Researcher: The binder covers a patch of strands, helix and loops on a proton-translocating NAD(P)(+) transhydrogenase from a Gammaproteobacteria bacterium, possibly just one domain of it.

The target reads: MQIFFPKEETNEIRATILPEVAKKFIDLGIEVSVETGLGDKVFVSDDLYAQAGAKICNDSNEALSGADIVCKINKPSSNQVALLKKNAIFVSFLDPFNEERTSF

The starting antibody Fv reads: VH: EVQLVESGGGLVKPGGSLKLSCAASGFTFSNFKSSWVRQSPEKRLEWVAEVASYTGRKYYPDTLTGRFTISRDNAKNTLYLEMTSLRSEDTAMYYCASERSRDYYWGQGTLVTVSA VL: DIVMTQSPSSLAVSVGEKVTMSCRSSQSLYYDELGILLLAWFQQKPGQSPKMLIYWASNRASGVPDRFTGSGSGTDFTLTISSVQAEDLAVYYCKQDLLPYTFGGGTKLEIK

How do they meet?

Modeller: The light chain covers a hydrophobic stretch including target Met1, Phe25 and Leu28. Heavy CDR-H2 lies by target Glu31, and CDR-H3 by target Asp68 and Lys85. All structures and outcomes here are computed, not measured. Numbering runs sequentially along each chain, without an antibody scheme. Binder residues are marked heavy or light, and the rest are the target's. Each variant is compared with the template, the best design so far.

Researcher: If the binder carries heavy R100K, does binding get stronger?

Modeller: No, predicted binding stays about the same. Heavy Arg100 in CDR-H3 only grazes Gln2, and lysine finds no lasting partner, so little seems at stake. The starting design remains the template.

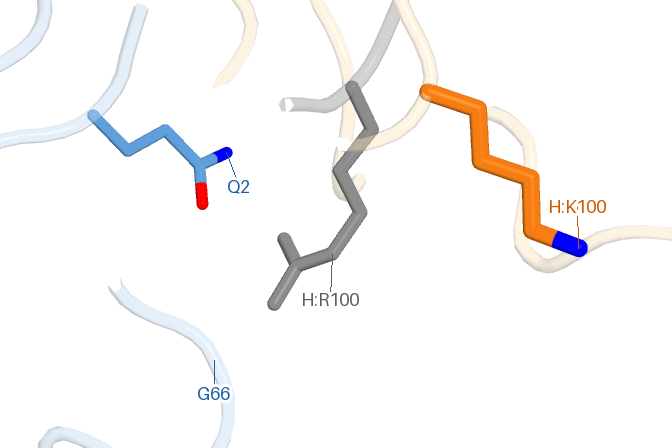
Heavy R100K near target Gln2 and Gly66, with the old side chain gray, the new one orange and target residues blue. These views use one predicted model apiece and draw its polar contacts as dashes; some don't hold up in repeat predictions, and the text doesn't count them.

Researcher: Gain, loss or no change from heavy Y54K + S101K?

Modeller: A large predicted loss. Heavy Tyr54 in CDR-H2 rests against Ala54 and Lys55, while heavy Ser101 hydrogen-bonds to Asp68 and Lys85. The variant cannot be placed reliably, so its contacts are unknown. Each new lysine might be repelled by a target lysine.

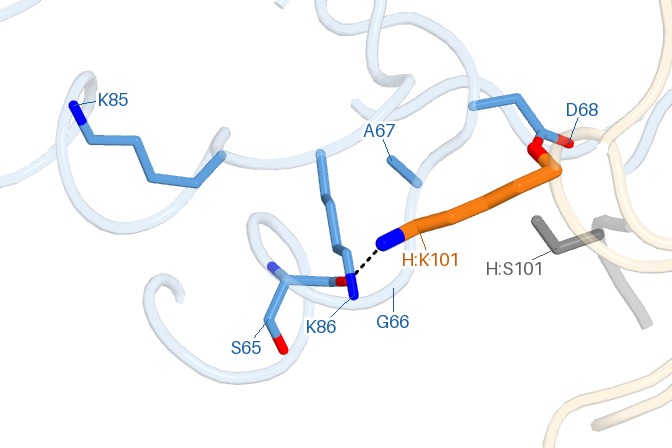
Heavy S101K with target Asp68, Lys85 and Lys86.

Researcher: Suppose we introduce heavy S101D + R102L. What happens?

Modeller: Predicted binding improves greatly, and this becomes the template. Heavy Asp101 trades serine's hydrogen bonds for a salt bridge with Lys85, though it sits near the like-charged Asp68. Heavy Leu102 gives up arginine's salt bridge to Asp68 and its backbone hydrogen bonds, but still touches Asp68 and puts no positive charge beside Lys85. Better charge matching around Lys85 may explain the gain, though neither replacement is isolated.

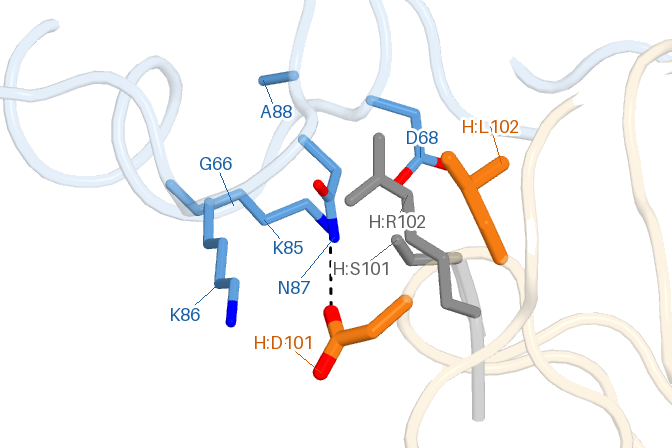
Heavy S101D + R102L with target Asp68, Lys85, Lys86 and Asn87.

Researcher: Is heavy T55S + light L38F beneficial, detrimental or neutral?

Modeller: Beneficial in the prediction, so both join the template. Light Leu38 in CDR-L1 hardly reaches Met1, whereas phenylalanine lies against Met1 and Ile30. Heavy Ser55 touches Gly53 more lightly than threonine does. Fuller hydrophobic packing is a plausible cause, but the credit belongs to the pair.

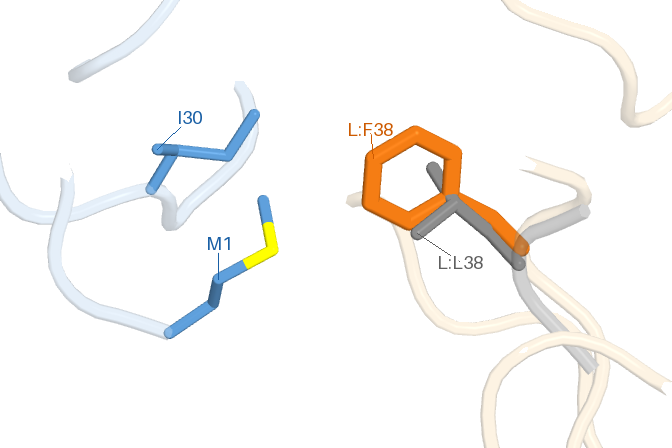
Light L38F with target Met1 and Ile30.

Researcher: Does the heavy K33S + Y54N variant hold the target more tightly?

Modeller: Seemingly not; its modelled grip loosens. Heavy Lys33 in CDR-H1 hydrogen-bonds to the Gly29 backbone and leans on Glu31, while serine offers only a backbone hydrogen bond with Glu31. Heavy Tyr54 now covers Glu31, Val32 and Lys55, a surface asparagine only skims. Both shorter side chains probably lack reach.

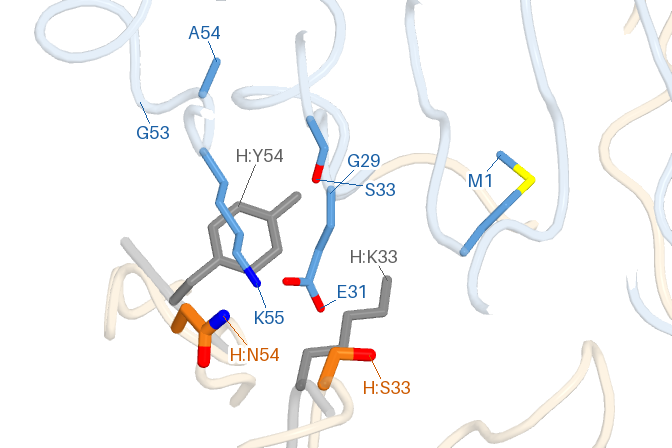
Heavy K33S + Y54N with target Gly29, Glu31 and Lys55.

Researcher: Would heavy S53G + Y54L strengthen binding?

Modeller: No, it is predicted to weaken. Heavy Gly53 keeps the backbone hydrogen bond with Glu31 but lacks serine's side-chain bond. Heavy Leu54 touches Gln2, Glu31 and Lys55, yet loses tyrosine's packing and hydrogen bond with Val32. That loss, or a floppier loop from glycine, could be responsible.

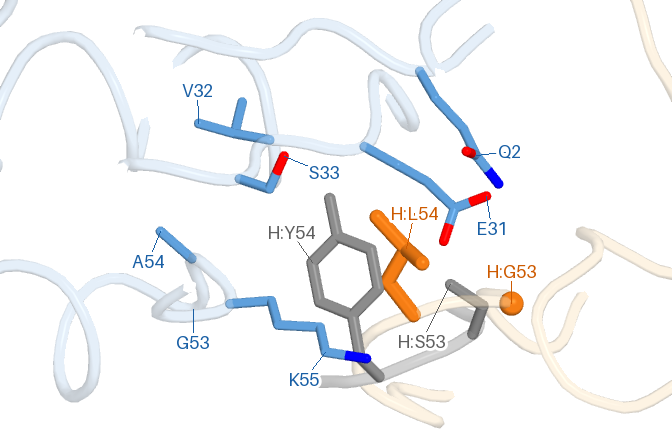
Heavy S53G + Y54L with target Gln2, Glu31, Val32 and Lys55.

Researcher: Gain, loss or no change from heavy R57H?

Modeller: Essentially no predicted change, so the template stands. Heavy Arg57 in CDR-H2 rests on Ile26, while histidine only brushes Ile26, Ala52 and Gly53. That packing appears dispensable.

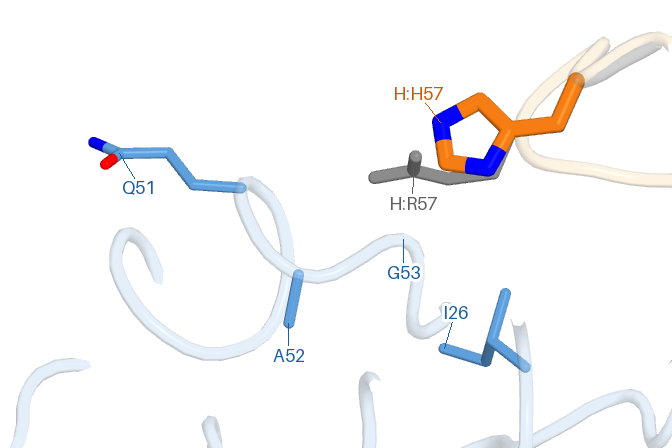
Heavy R57H with target Ile26, Ala52 and Gly53.

Researcher: What happens with heavy S53A?

Modeller: Binding is expected to improve, making this the template. Alanine loses serine's side-chain hydrogen bond to Glu31 but keeps the backbone one. Nearby, heavy Phe32 and heavy Tyr54 gain packing against Gln2, and the tyrosine also hydrogen-bonds to it. The hydroxyl seems unnecessary, and a methyl may let the loops settle closer.

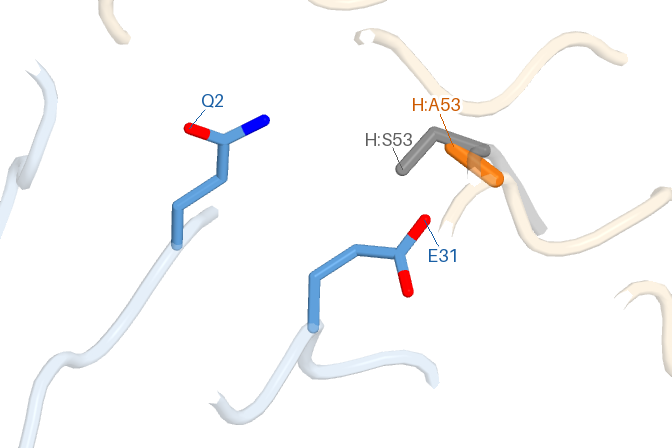
Heavy S53A with target Gln2 and Glu31.

Researcher: Which label fits light Y31R + E33Q: beneficial, detrimental or neutral?

Modeller: Neutral, as computed, and neither is kept. Light Tyr31 in CDR-L1 lies on Phe25 and Leu28, whereas arginine just grazes Leu28. Light Gln33 touches Phe93 as glutamate does. Light Leu34 gains contact with Phe93, perhaps offsetting the lost ring.

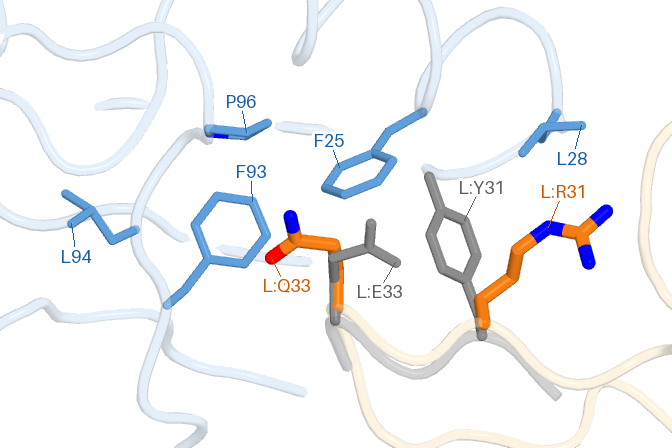
Light Y31R + E33Q with target Phe25, Leu28 and Phe93.

Researcher: Does heavy Y54R + light Y31E give a tighter hold?

Modeller: Seemingly not; the predicted hold slackens. Heavy Arg54 hydrogen-bonds to Gln2 and Ser33, but loses tyrosine's packing on Gln2, Val32 and Ser33 and brings positive charge near Lys55. Light Glu31 exchanges the Phe25 and Leu28 contacts for a salt bridge with Lys24. The new polar bonds apparently fail to repay the lost packing.

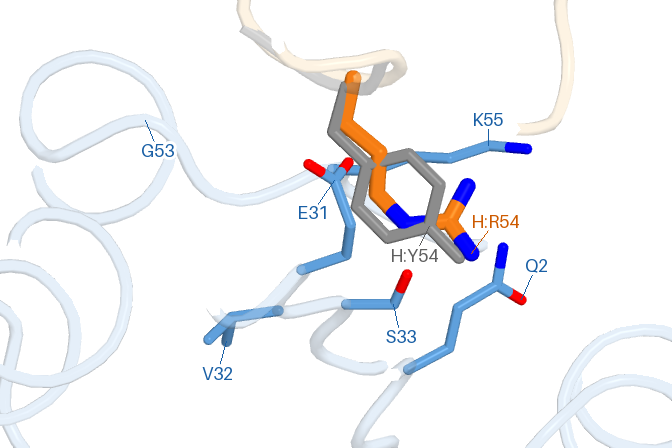
Heavy Y54R with target Gln2, Val32, Ser33 and Lys55.

Researcher: If the binder carries light Y31S + L98F, is binding stronger?

Modeller: No, modelled binding is about level, and the template stays. Light Ser31 loses tyrosine's contacts and makes no stable ones. Light Phe98 in CDR-L3 meets Leu28 just as leucine does. This again suggests the tyrosine is expendable.

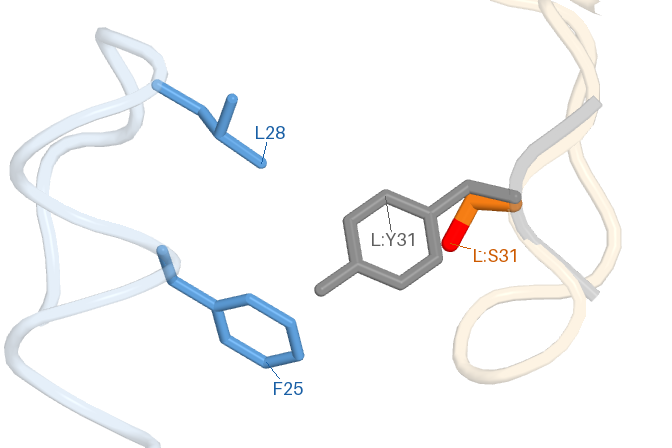
Light Y31S with target Phe25 and Leu28.

Researcher: Gain, loss or no change from heavy F32M + light L34R?

Modeller: A large computed loss. Heavy Phe32 lies against Gln2 and light Leu34 against Ile3 and Phe25, but neither replacement keeps a steady contact. Heavy Tyr54 also loses some of its hold on Glu31 and Val32. A charge probably suits leucine's hydrophobic site poorly, though the methionine may contribute.

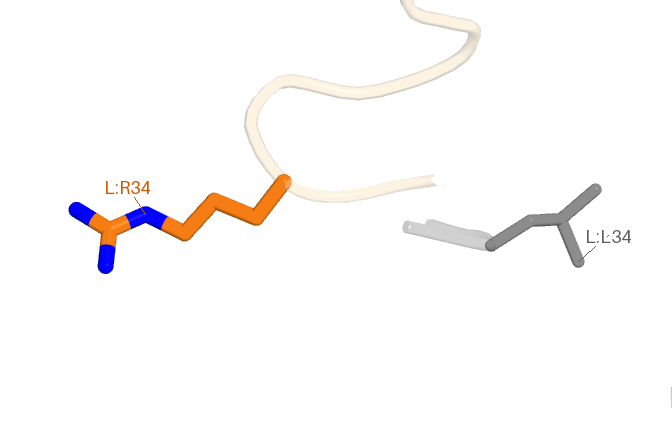
Light L34R, with the old binder laid onto the new pose and no target residue close enough to draw.

Researcher: Suppose we introduce light Y31H. What follows?

Modeller: Probably little change, by the prediction, so it is not kept. Histidine retains tyrosine's contact with Phe25 and drops the one with Leu28, consistent with a tolerant position.

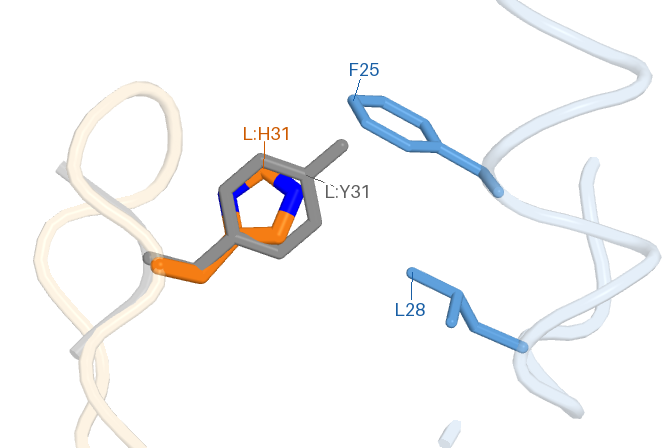
Light Y31H with target Phe25 and Leu28.

Researcher: Is heavy K33Y + light L34Y beneficial, detrimental or neutral?

Modeller: Predicted to be strongly detrimental. The replacements remove the lysine that reaches Gly29 and Glu31 and the leucine against Ile3 and Phe25. No trustworthy arrangement of the complex emerges, so crowding by either ring is only a guess.

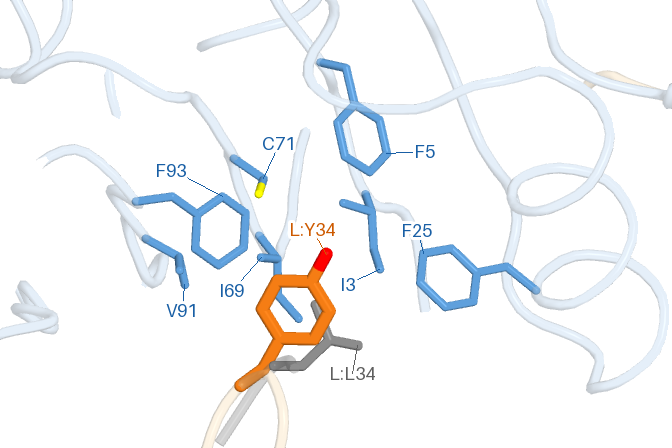
Light L34Y with target Ile3, Phe25, Ile69 and Phe93.

Researcher: Does the heavy R57E variant hold on more tightly?

Modeller: Seemingly not; its predicted grip stays similar, as does the template. Heavy Arg57 now hydrogen-bonds to the backbones of Gln51 and Ala52, while glutamate has no settled partner. Heavy Tyr59 gains a hydrogen bond with Asp27, which may compensate.

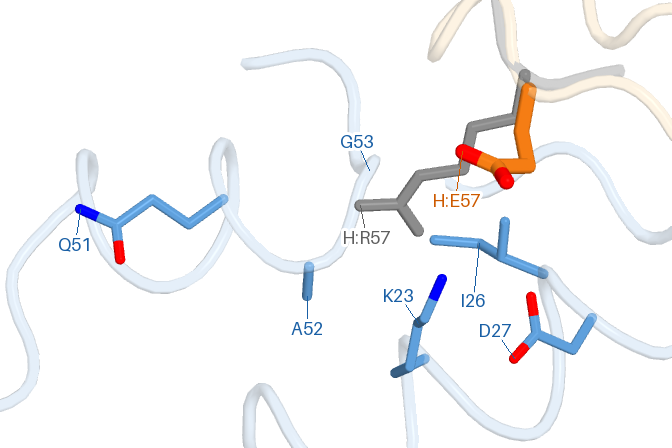
Heavy R57E with target Asp27, Gln51 and Ala52.

Researcher: Would heavy Y54P + D101E strengthen binding?

Modeller: No, predicted binding weakens sharply. Heavy Pro54 only skims Gln2, Glu31 and Lys55, losing tyrosine's broad packing and hydrogen bonds. Proline has no backbone NH to donate and may distort the loop. Heavy Glu101 keeps aspartate's charge but loses the Lys85 salt bridge. Either could be costly.

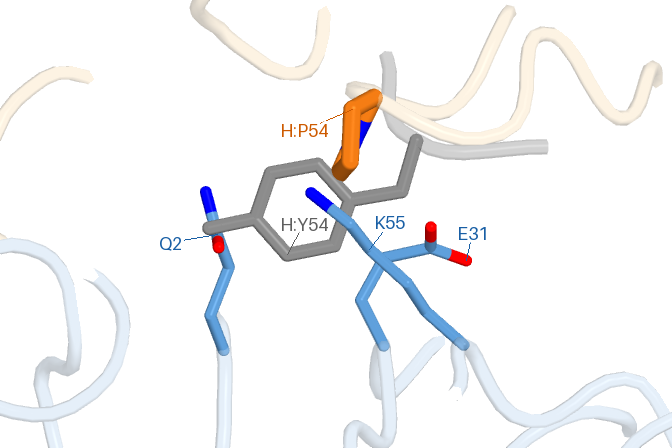
Heavy Y54P with target Gln2, Glu31 and Lys55, the old binder laid onto the new pose.

Researcher: Which design is best overall?

Modeller: The one carrying heavy S53A + T55S + S101D + R102L and light L38F. It is predicted to bind far better than the start, with a confidently modelled interface.

Its sequence is: VH: EVQLVESGGGLVKPGGSLKLSCAASGFTFSNFKSSWVRQSPEKRLEWVAEVAAYSGRKYYPDTLTGRFTISRDNAKNTLYLEMTSLRSEDTAMYYCASERDLDYYWGQGTLVTVSA VL: DIVMTQSPSSLAVSVGEKVTMSCRSSQSLYYDELGILFLAWFQQKPGQSPKMLIYWASNRASGVPDRFTGSGSGTDFTLTISSVQAEDLAVYYCKQDLLPYTFGGGTKLEIK

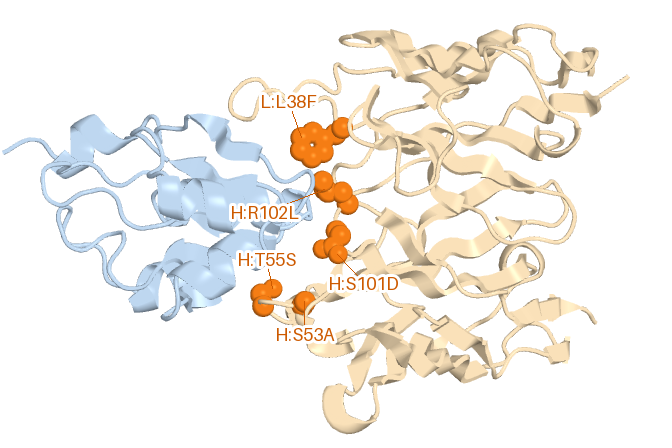
The whole final complex, with the target pale blue, the binder pale orange and side chains that differ from the start as orange spheres.

Researcher: What does this target want from a binder?

Modeller: The predictions favor a broad aromatic at heavy 54, covering Gln2, Glu31 to Ser33 and Lys55, with alanine beside it at heavy 53. They favor aspartate at heavy 101 facing Lys85, paired with uncharged leucine at heavy 102. On the hydrophobic stretch, they favor light Leu34 against Ile3 and Phe25, and light Phe38 against Met1 and Ile30, the latter gained together with heavy Ser55. Heavy Lys33 and heavy Phe32 also look worth keeping.

Heavy 57 and light 31 appear tolerant, and heavy 100 accepts lysine. The predictions argue against replacing heavy Tyr54, adding positive charge beside Lys55 or Lys85, and putting a charged or bulkier residue at light 34. Those warnings all come from paired replacements, so the blame for any single one remains an inference.